Researcher: The target is a helix-turn-helix domain from Frankia.

Target sequence: MNTEQAQSTEADSLLTPGEFADALRVDVATVARWARNGDVDSIELPGGSRRYRRSTLAAILAGRSTTPDAA

Starting nanobody, numbered sequentially along the chain: QVQLQESGGGLVQAGGSLRLSCAASGSTSNFHTMGWYRQAPGKQRELVAAIFSTGITVYANSVKGRFTISRDNAANTVYLQMNSLKPEDTAVYYCNVGLKLGGGRYQDYWGQGTQVTVSS

A model of the two together, with the target as the first chain:
């Protein structure tokens, strides 16, 4: 029996700081600084850790300017 | 050094579907990021969808619910299933792959682009 490997497309699941930082190609300390400064939306959990919405990640990536690279 | 081979573009009627493919080859595999961007005449290139090695996916709001990105890590191939196409989806679609080099550094590679034209 083959359990299909469906494309997982959760609408607005939460990301850990590590997952969020890795997707944006920055270190976790940078993401933490952004959140403390209010530069990025985050959800602060009891105990002080943070989570980030997938929609927030998409918005940041969509706002980045890109051009084709030959390299 | 990475080479990208795109396929699947073309002309389609509004409401139709297309499936884009992009195969990456070279001296490395298991890319950190694979994705699709598009550029319509007179507009800046914009993100359509991306999928990460972790399986995390992201979509532009304009395509959410209509487009699905997936990757086949064994084949180093990323796919974009485009359903319910609209004339405003007309653009050149570019494959992008990102390779993690280590030391916090990344190298991006881009395809030549494939035209998608959606007629009304």
């Amino acid at each position: 029996m083959n359990t299909e490997q469906a494309q997982s497309t959760e609408a607005d699941s939460l990301l850990t700081p590590g997952e969020f930082a890795d997707a944006l190609r920055v270190d976790v300390a940078t993401v933490a600084r952004w959140a403390r400064n209010g530069d990025v939306d985050s959800i602060e959990l009891p105990g002080g850790s943070r989570r980030y919405r997938r929609s927030t990640l998409a918005a940041i990536l969509a706002g980045r300017s890109t051009t084709p690279d030959a390299a | 050094q990475v080479q990208l081979q795109e396929s699947g573009g073309g002309l389609v009627q509004a409401g139709g579907s297309l499936r884009l493919s992009c195969a990456a080859s070279g001296s490395t595999s298991n890319f950190h990021t694979m994705g699709w961007y598009r550029q319509a005449p007179g507009k800046q290139r914009e993100l359509v969808a991306a999928i990460f090695s972790t399986g995390i996916t992201v979509y532009a709001n304009s395509v959410k619910g209509r487009f699905t990105i997936s990757r086949d890590n064994a084949a180093n191939t990323v796919y974009l299933q485009m359903n319910s196409l609209k004339p405003e989806d007309t653009a050149v679609y570019y494959c992008n792959v990102g390779l993690k080099l280590g030391g916090g550094r990344y190298q991006d590679y881009w395809g030549q682009g494939t035209q998608v034209t959606v007629s009304s």

Modeller: Every structure and binding outcome here is a prediction, with no measurement behind it.

Researcher: In the first round, does Phe52→Ile in the binder's CDR2 reduce affinity?

Modeller: No, predicted affinity stays about level, and Phe52 stays. Either side chain rests against the target's Ala23, so this hydrophobic contact apparently needs no aromatic ring.

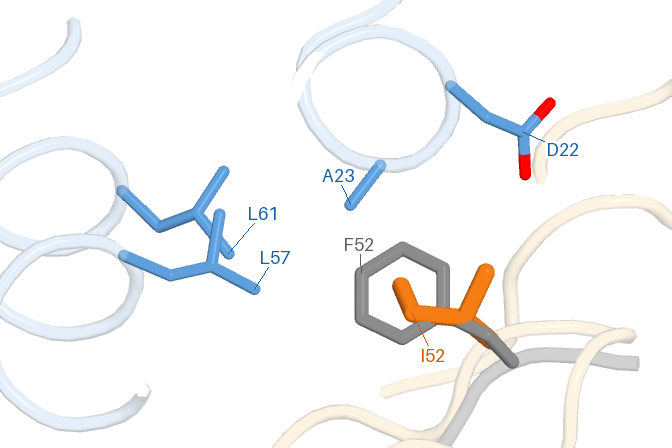
Phe52→Ile, with the old side chain gray, the new one orange, and target Asp22, Ala23, Leu57 and Leu61 blue. Throughout, dashed lines are the polar contacts of just the one model drawn; the description keeps to bonds found in a majority of the models.

Researcher: With Phe52→Leu instead, would the binder hold on more firmly?

Modeller: No, less firmly, by prediction. The variant has no reliable placement, so contacts cannot explain why leucine fares worse than isoleucine beside target Ala23.

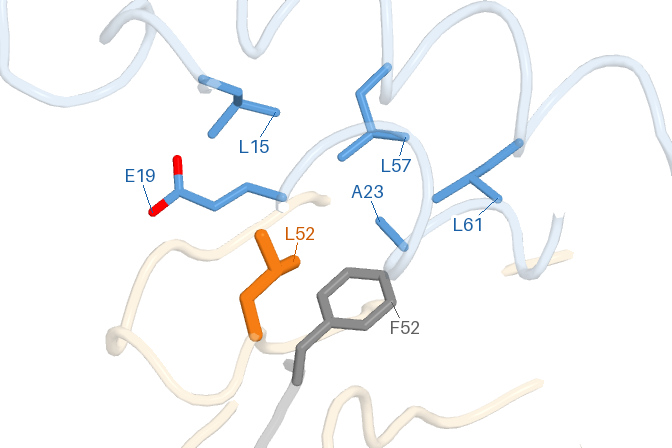
Phe52→Leu with target Leu15, Glu19, Ala23, Leu57 and Leu61.

Researcher: Would Phe52→Leu plus Ile56→Val bind weaker than the working design, or stronger?

Modeller: Weaker is the prediction, with an uncertain pose. In CDR2, Ile56 lies against target Leu15 and Glu19, and valine is shorter. But Leu52 alone already does worse, so valine's effect is unclear.

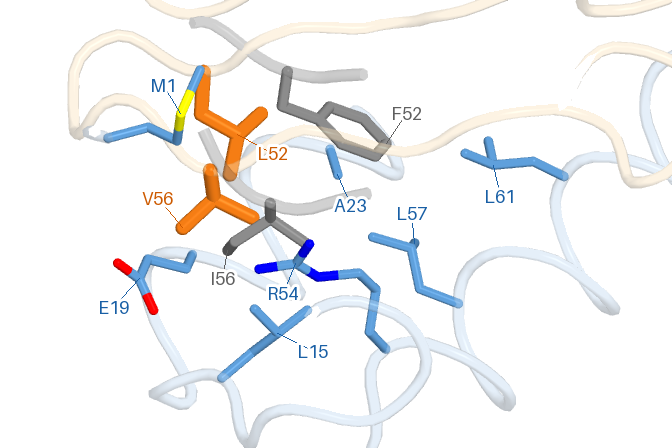
Phe52→Leu and Ile56→Val with target residues including Leu15, Glu19 and Ala23.

Researcher: True or false: Val58→Met with Tyr106→Asp strengthens binding.

Modeller: False; predicted binding gets far weaker, with no dependable pose. CDR2's Val58 nestles against target Leu57 and Ala58, and CDR3's Tyr106 against target Arg25. Methionine may crowd the helix, or aspartate may poorly replace the ring; the effects cannot be separated.

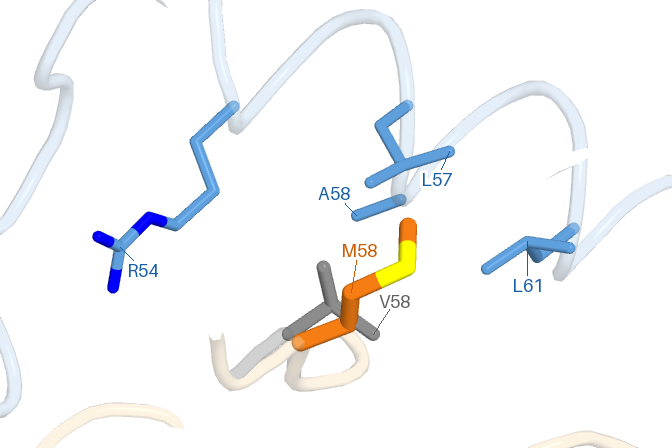
Val58→Met laid onto the earlier pose, with target Arg54, Leu57, Ala58 and Leu61.

Researcher: How would you describe the impact of Tyr59→Arg in CDR2?

Modeller: Negative, by prediction. Tyrosine only grazes target Ala58, and the arginine variant cannot be placed reliably. A flexible, charged chain may suit this spot less than a ring.

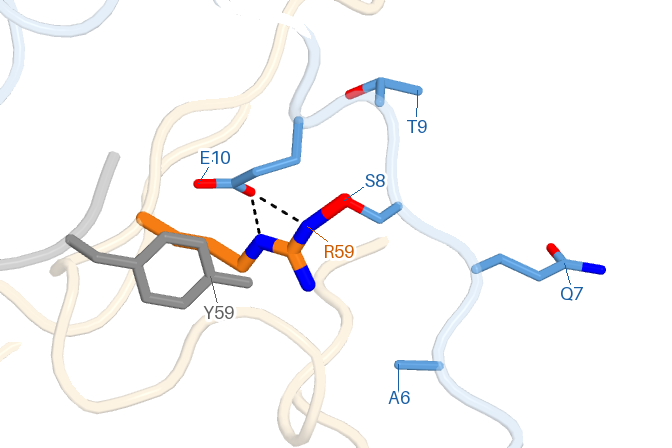
Tyr59→Arg with target Ala6 through Glu10.

Researcher: Does Thr33→Ala in CDR1 reduce affinity?

Modeller: Yes, predicted affinity falls sharply. Threonine merely brushes target Arg25, and the variant's pose is unresolved. Losing a polar group may matter, but so light a contact hardly explains the drop.

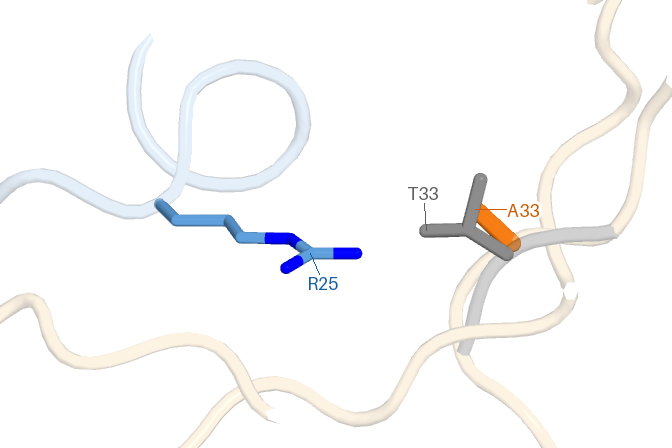
Thr33→Ala laid onto the earlier pose, with target Arg25.

Researcher: Would Tyr59→Trp give a firmer hold?

Modeller: Yes, a firmer one is predicted, and Trp59 enters the working design. Where tyrosine skims target Ala58, tryptophan lies against target Ser8, Glu10 and Arg54 and hydrogen-bonds to Ser8's backbone. The pose shifts, bringing binder Val58 against target Leu61. The larger ring plausibly bridges the target's N-terminal stretch and the helix bearing Arg54.

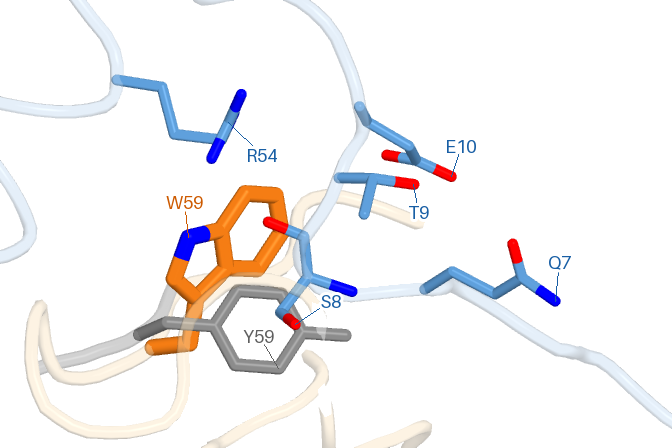
Tyr59→Trp with target Gln7 through Glu10 and Arg54.

Researcher: Would Thr57→Gln in CDR2 bind weaker or stronger?

Modeller: Weaker, as modelled. Threonine lightly touches target Ala6, Glu10 and Arg54. Glutamine's backbone hydrogen-bonds to that arginine, but binder Val58 loses its contact with target Leu61, which may outweigh the gain.

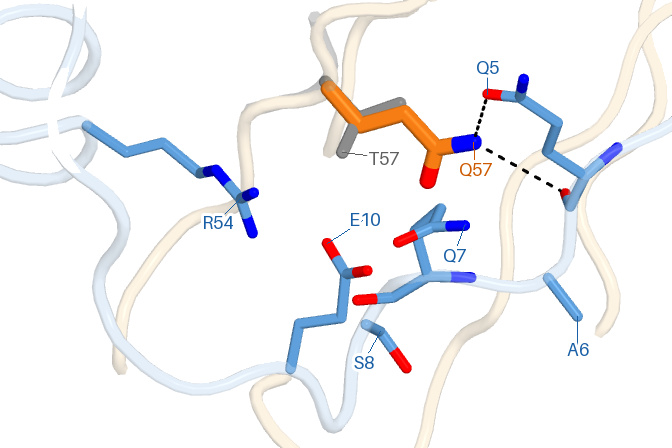
Thr57→Gln with target residues including Ala6, Glu10 and Arg54.

Researcher: True or false: Asp108→Gly in CDR3 strengthens binding.

Modeller: False; computed binding is far weaker, and no trustworthy pose emerges. Aspartate forms a salt bridge with target Arg25. Glycine cannot supply that charge and may also loosen the loop.

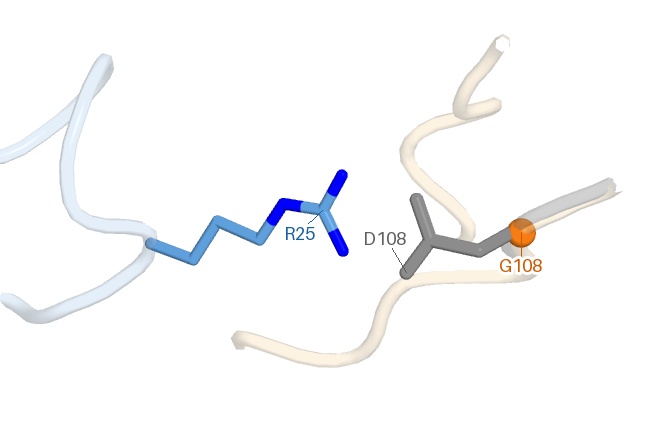
Asp108→Gly laid onto the earlier pose, with target Arg25.

Researcher: What is the impact of Ser53→Asp in CDR2?

Modeller: Positive, by prediction, so Asp53 joins the working design. Serine has no consistent target contact, while aspartate sits near target Asp22. Like charges should repel, so the contacts do not explain this gain.

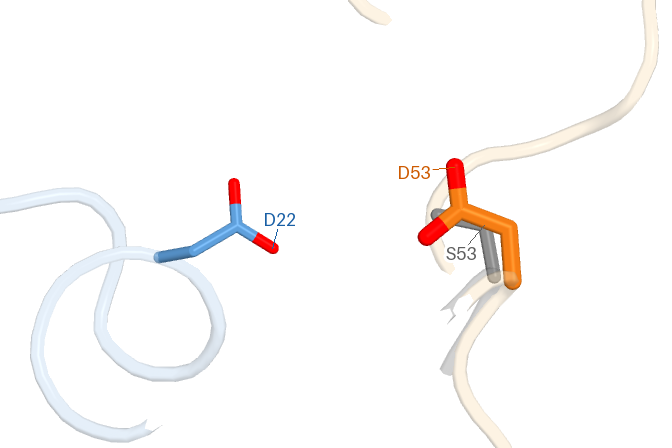
Ser53→Asp with target Asp22.

Researcher: Does Thr57→Pro reduce affinity?

Modeller: Yes, a large loss is predicted, with no settled pose. In the current working design, Thr57 rests against target Ala6, and its backbone hydrogen-bonds to target Arg54. Proline restricts the backbone and lacks an amide hydrogen, which could disrupt that arrangement.

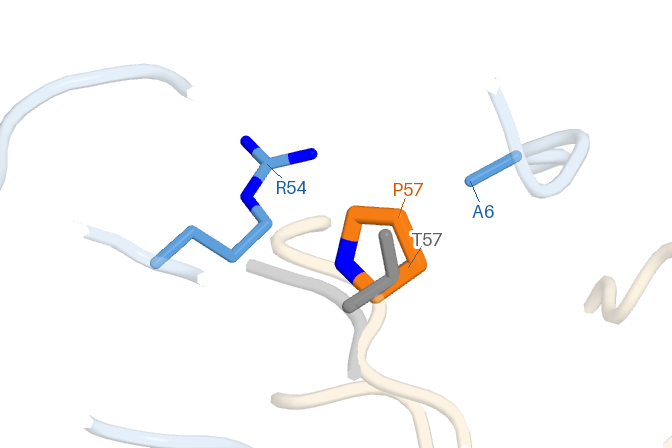
Thr57→Pro laid onto the earlier pose, with target Ala6 and Arg54.

Researcher: With Lys100→Arg in CDR3, would the binder hold on more firmly?

Modeller: No, far less firmly, as modelled. Both residues form a salt bridge with target Asp22, so the contacts leave the loss unexplained. Keeping a charge does not guarantee keeping the outcome.

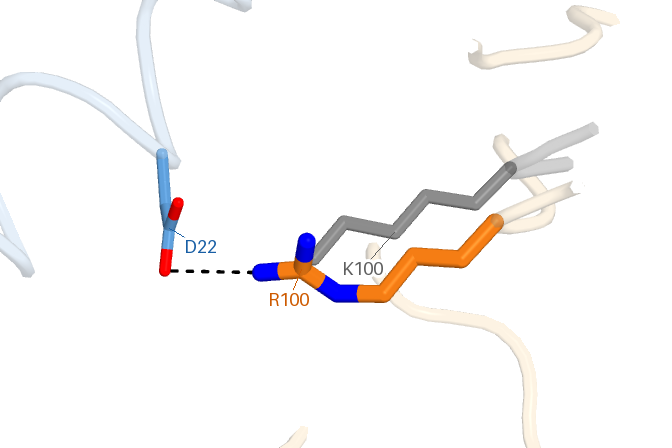
Lys100→Arg with target Asp22.

Researcher: Would Gly55→Glu in CDR2 bind weaker or stronger?

Modeller: Probably neither; the predictions are roughly equal, and Gly55 stays. Glycine just reaches target Glu4, and glutamate puts a like charge nearby. Perhaps water screens the repulsion.

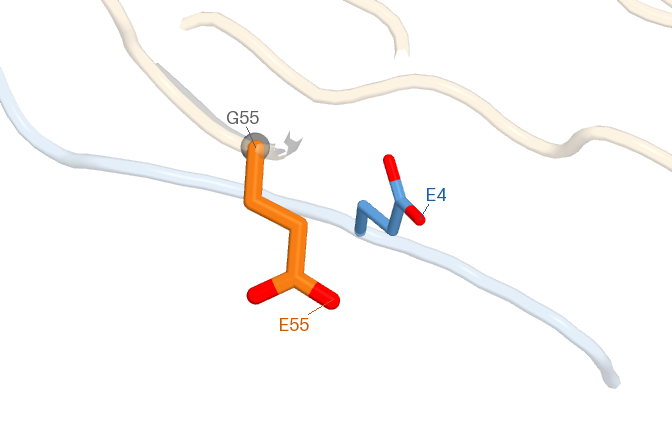
Gly55→Glu with target Glu4.

Researcher: True or false: Thr33→Asn with Lys100→Arg strengthens binding.

Modeller: True, predicted binding improves, and both edits enter the working design. Asn33 hydrogen-bonds to target Arg25, which threonine only brushes, while Arg100 keeps the salt bridge to target Asp22. Since Arg100 alone does far worse, Asn33 makes the difference here, plausibly through that hydrogen bond. How Asn33 would fare alongside Lys100 is unknown.

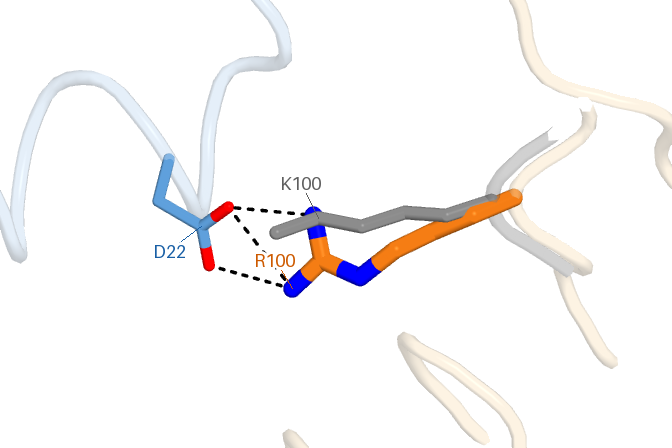
Lys100→Arg, one of the paired edits, with target Asp22.

Researcher: How would you describe the impact of Gly55→Val with Tyr106→Glu?

Modeller: Strongly negative, by prediction, and the binder's placement becomes uncertain. Valine adds bulk near target Glu4, and glutamate removes the ring lying against target Arg25. Both rounds that make position 106 acidic fare badly, suggesting the ring matters, though neither isolates it.

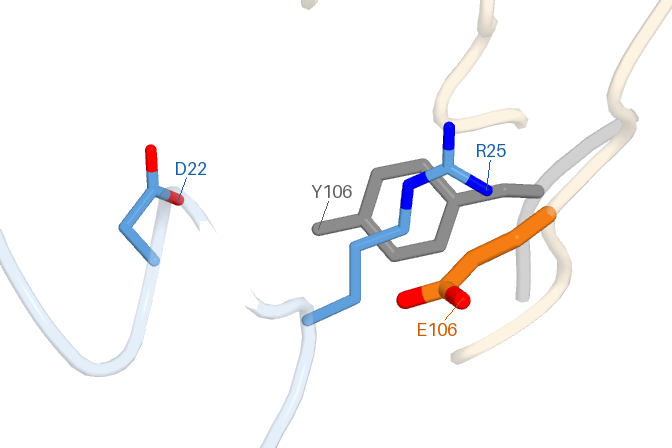
Tyr106→Glu with target Asp22 and Arg25.

Researcher: Does Gly98→Asn in CDR3 reduce affinity?

Modeller: Yes, predicted affinity drops. Either residue only grazes target Arg25, but other contacts change. Binder His32 now leans on Arg25, binder Asn33 loses its hydrogen bond to it, and binder Leu47 loses its packing with target Ala62. The added side chain may disturb its neighbours.

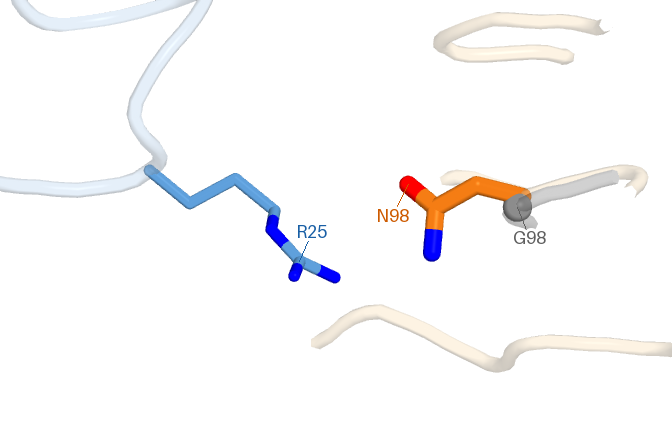
Gly98→Asn with target Arg25.

Researcher: Would Gln107→Arg in CDR3 give a firmer hold?

Modeller: No, the expected hold is about the same, so Gln107 stays. Neither side chain engages the target consistently. Binder Asp72 gains a contact with target Met1, without evident benefit.

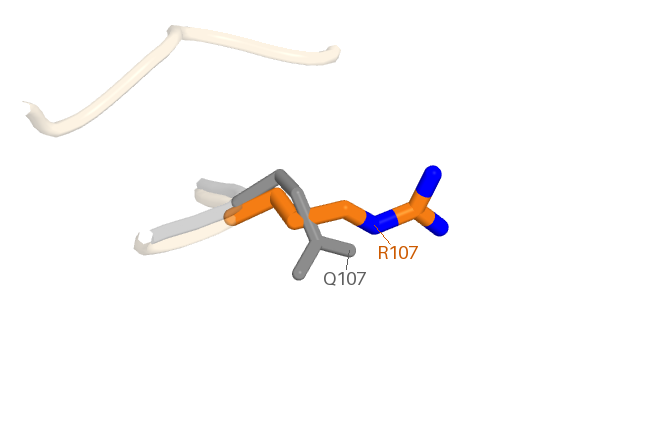
Gln107→Arg, with no target residue close enough to draw.

Researcher: Which design is best overall?

Modeller: The one carrying Thr33→Asn, Ser53→Asp, Tyr59→Trp and Lys100→Arg. It is predicted to bind far better than the start, with moderate confidence in its interface.

Final sequence: QVQLQESGGGLVQAGGSLRLSCAASGSTSNFHNMGWYRQAPGKQRELVAAIFDTGITVWANSVKGRFTISRDNAANTVYLQMNSLKPEDTAVYYCNVGLRLGGGRYQDYWGQGTQVTVSS

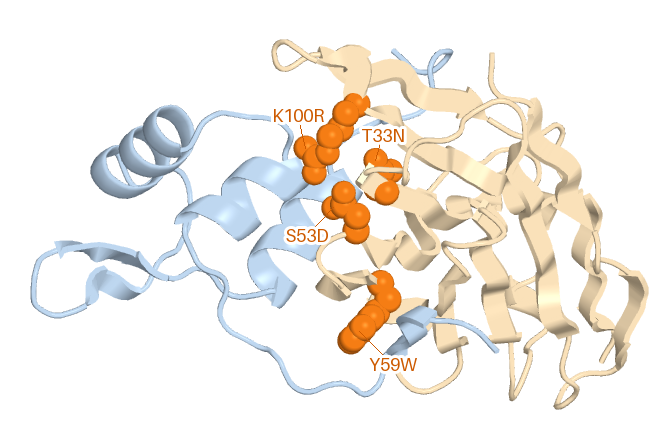
The final complex, with the target pale blue, the binder pale orange, and side chains that differ from the start as orange spheres.

Researcher: What does this target want from a binder?

Modeller: Around target Arg25, the predictions favor an acid at binder position 108, a hydrogen-bonding asparagine at 33 and, less certainly, an aromatic ring at 106. Target Asp22 pairs with a positive side chain at 100, though arginine is favored only alongside Asn33. Binder Asp53 helps for reasons that remain unclear.

Against the target's helices, they favor hydrophobic side chains: phenylalanine or isoleucine at binder position 52, with Leu47, Ile56 and Val58 retained. At 59 they favor tryptophan, which reaches target Ser8. In the final model, the binder's framework also makes backbone hydrogen bonds from Ile69 and Arg71 to the target's N-terminal strand, though no edit probes them.

The predictions argue against leucine at binder position 52, glutamine or proline at 57, arginine at 59, alanine at 33, asparagine at 98 and glycine at 108, and tentatively against acids at 106.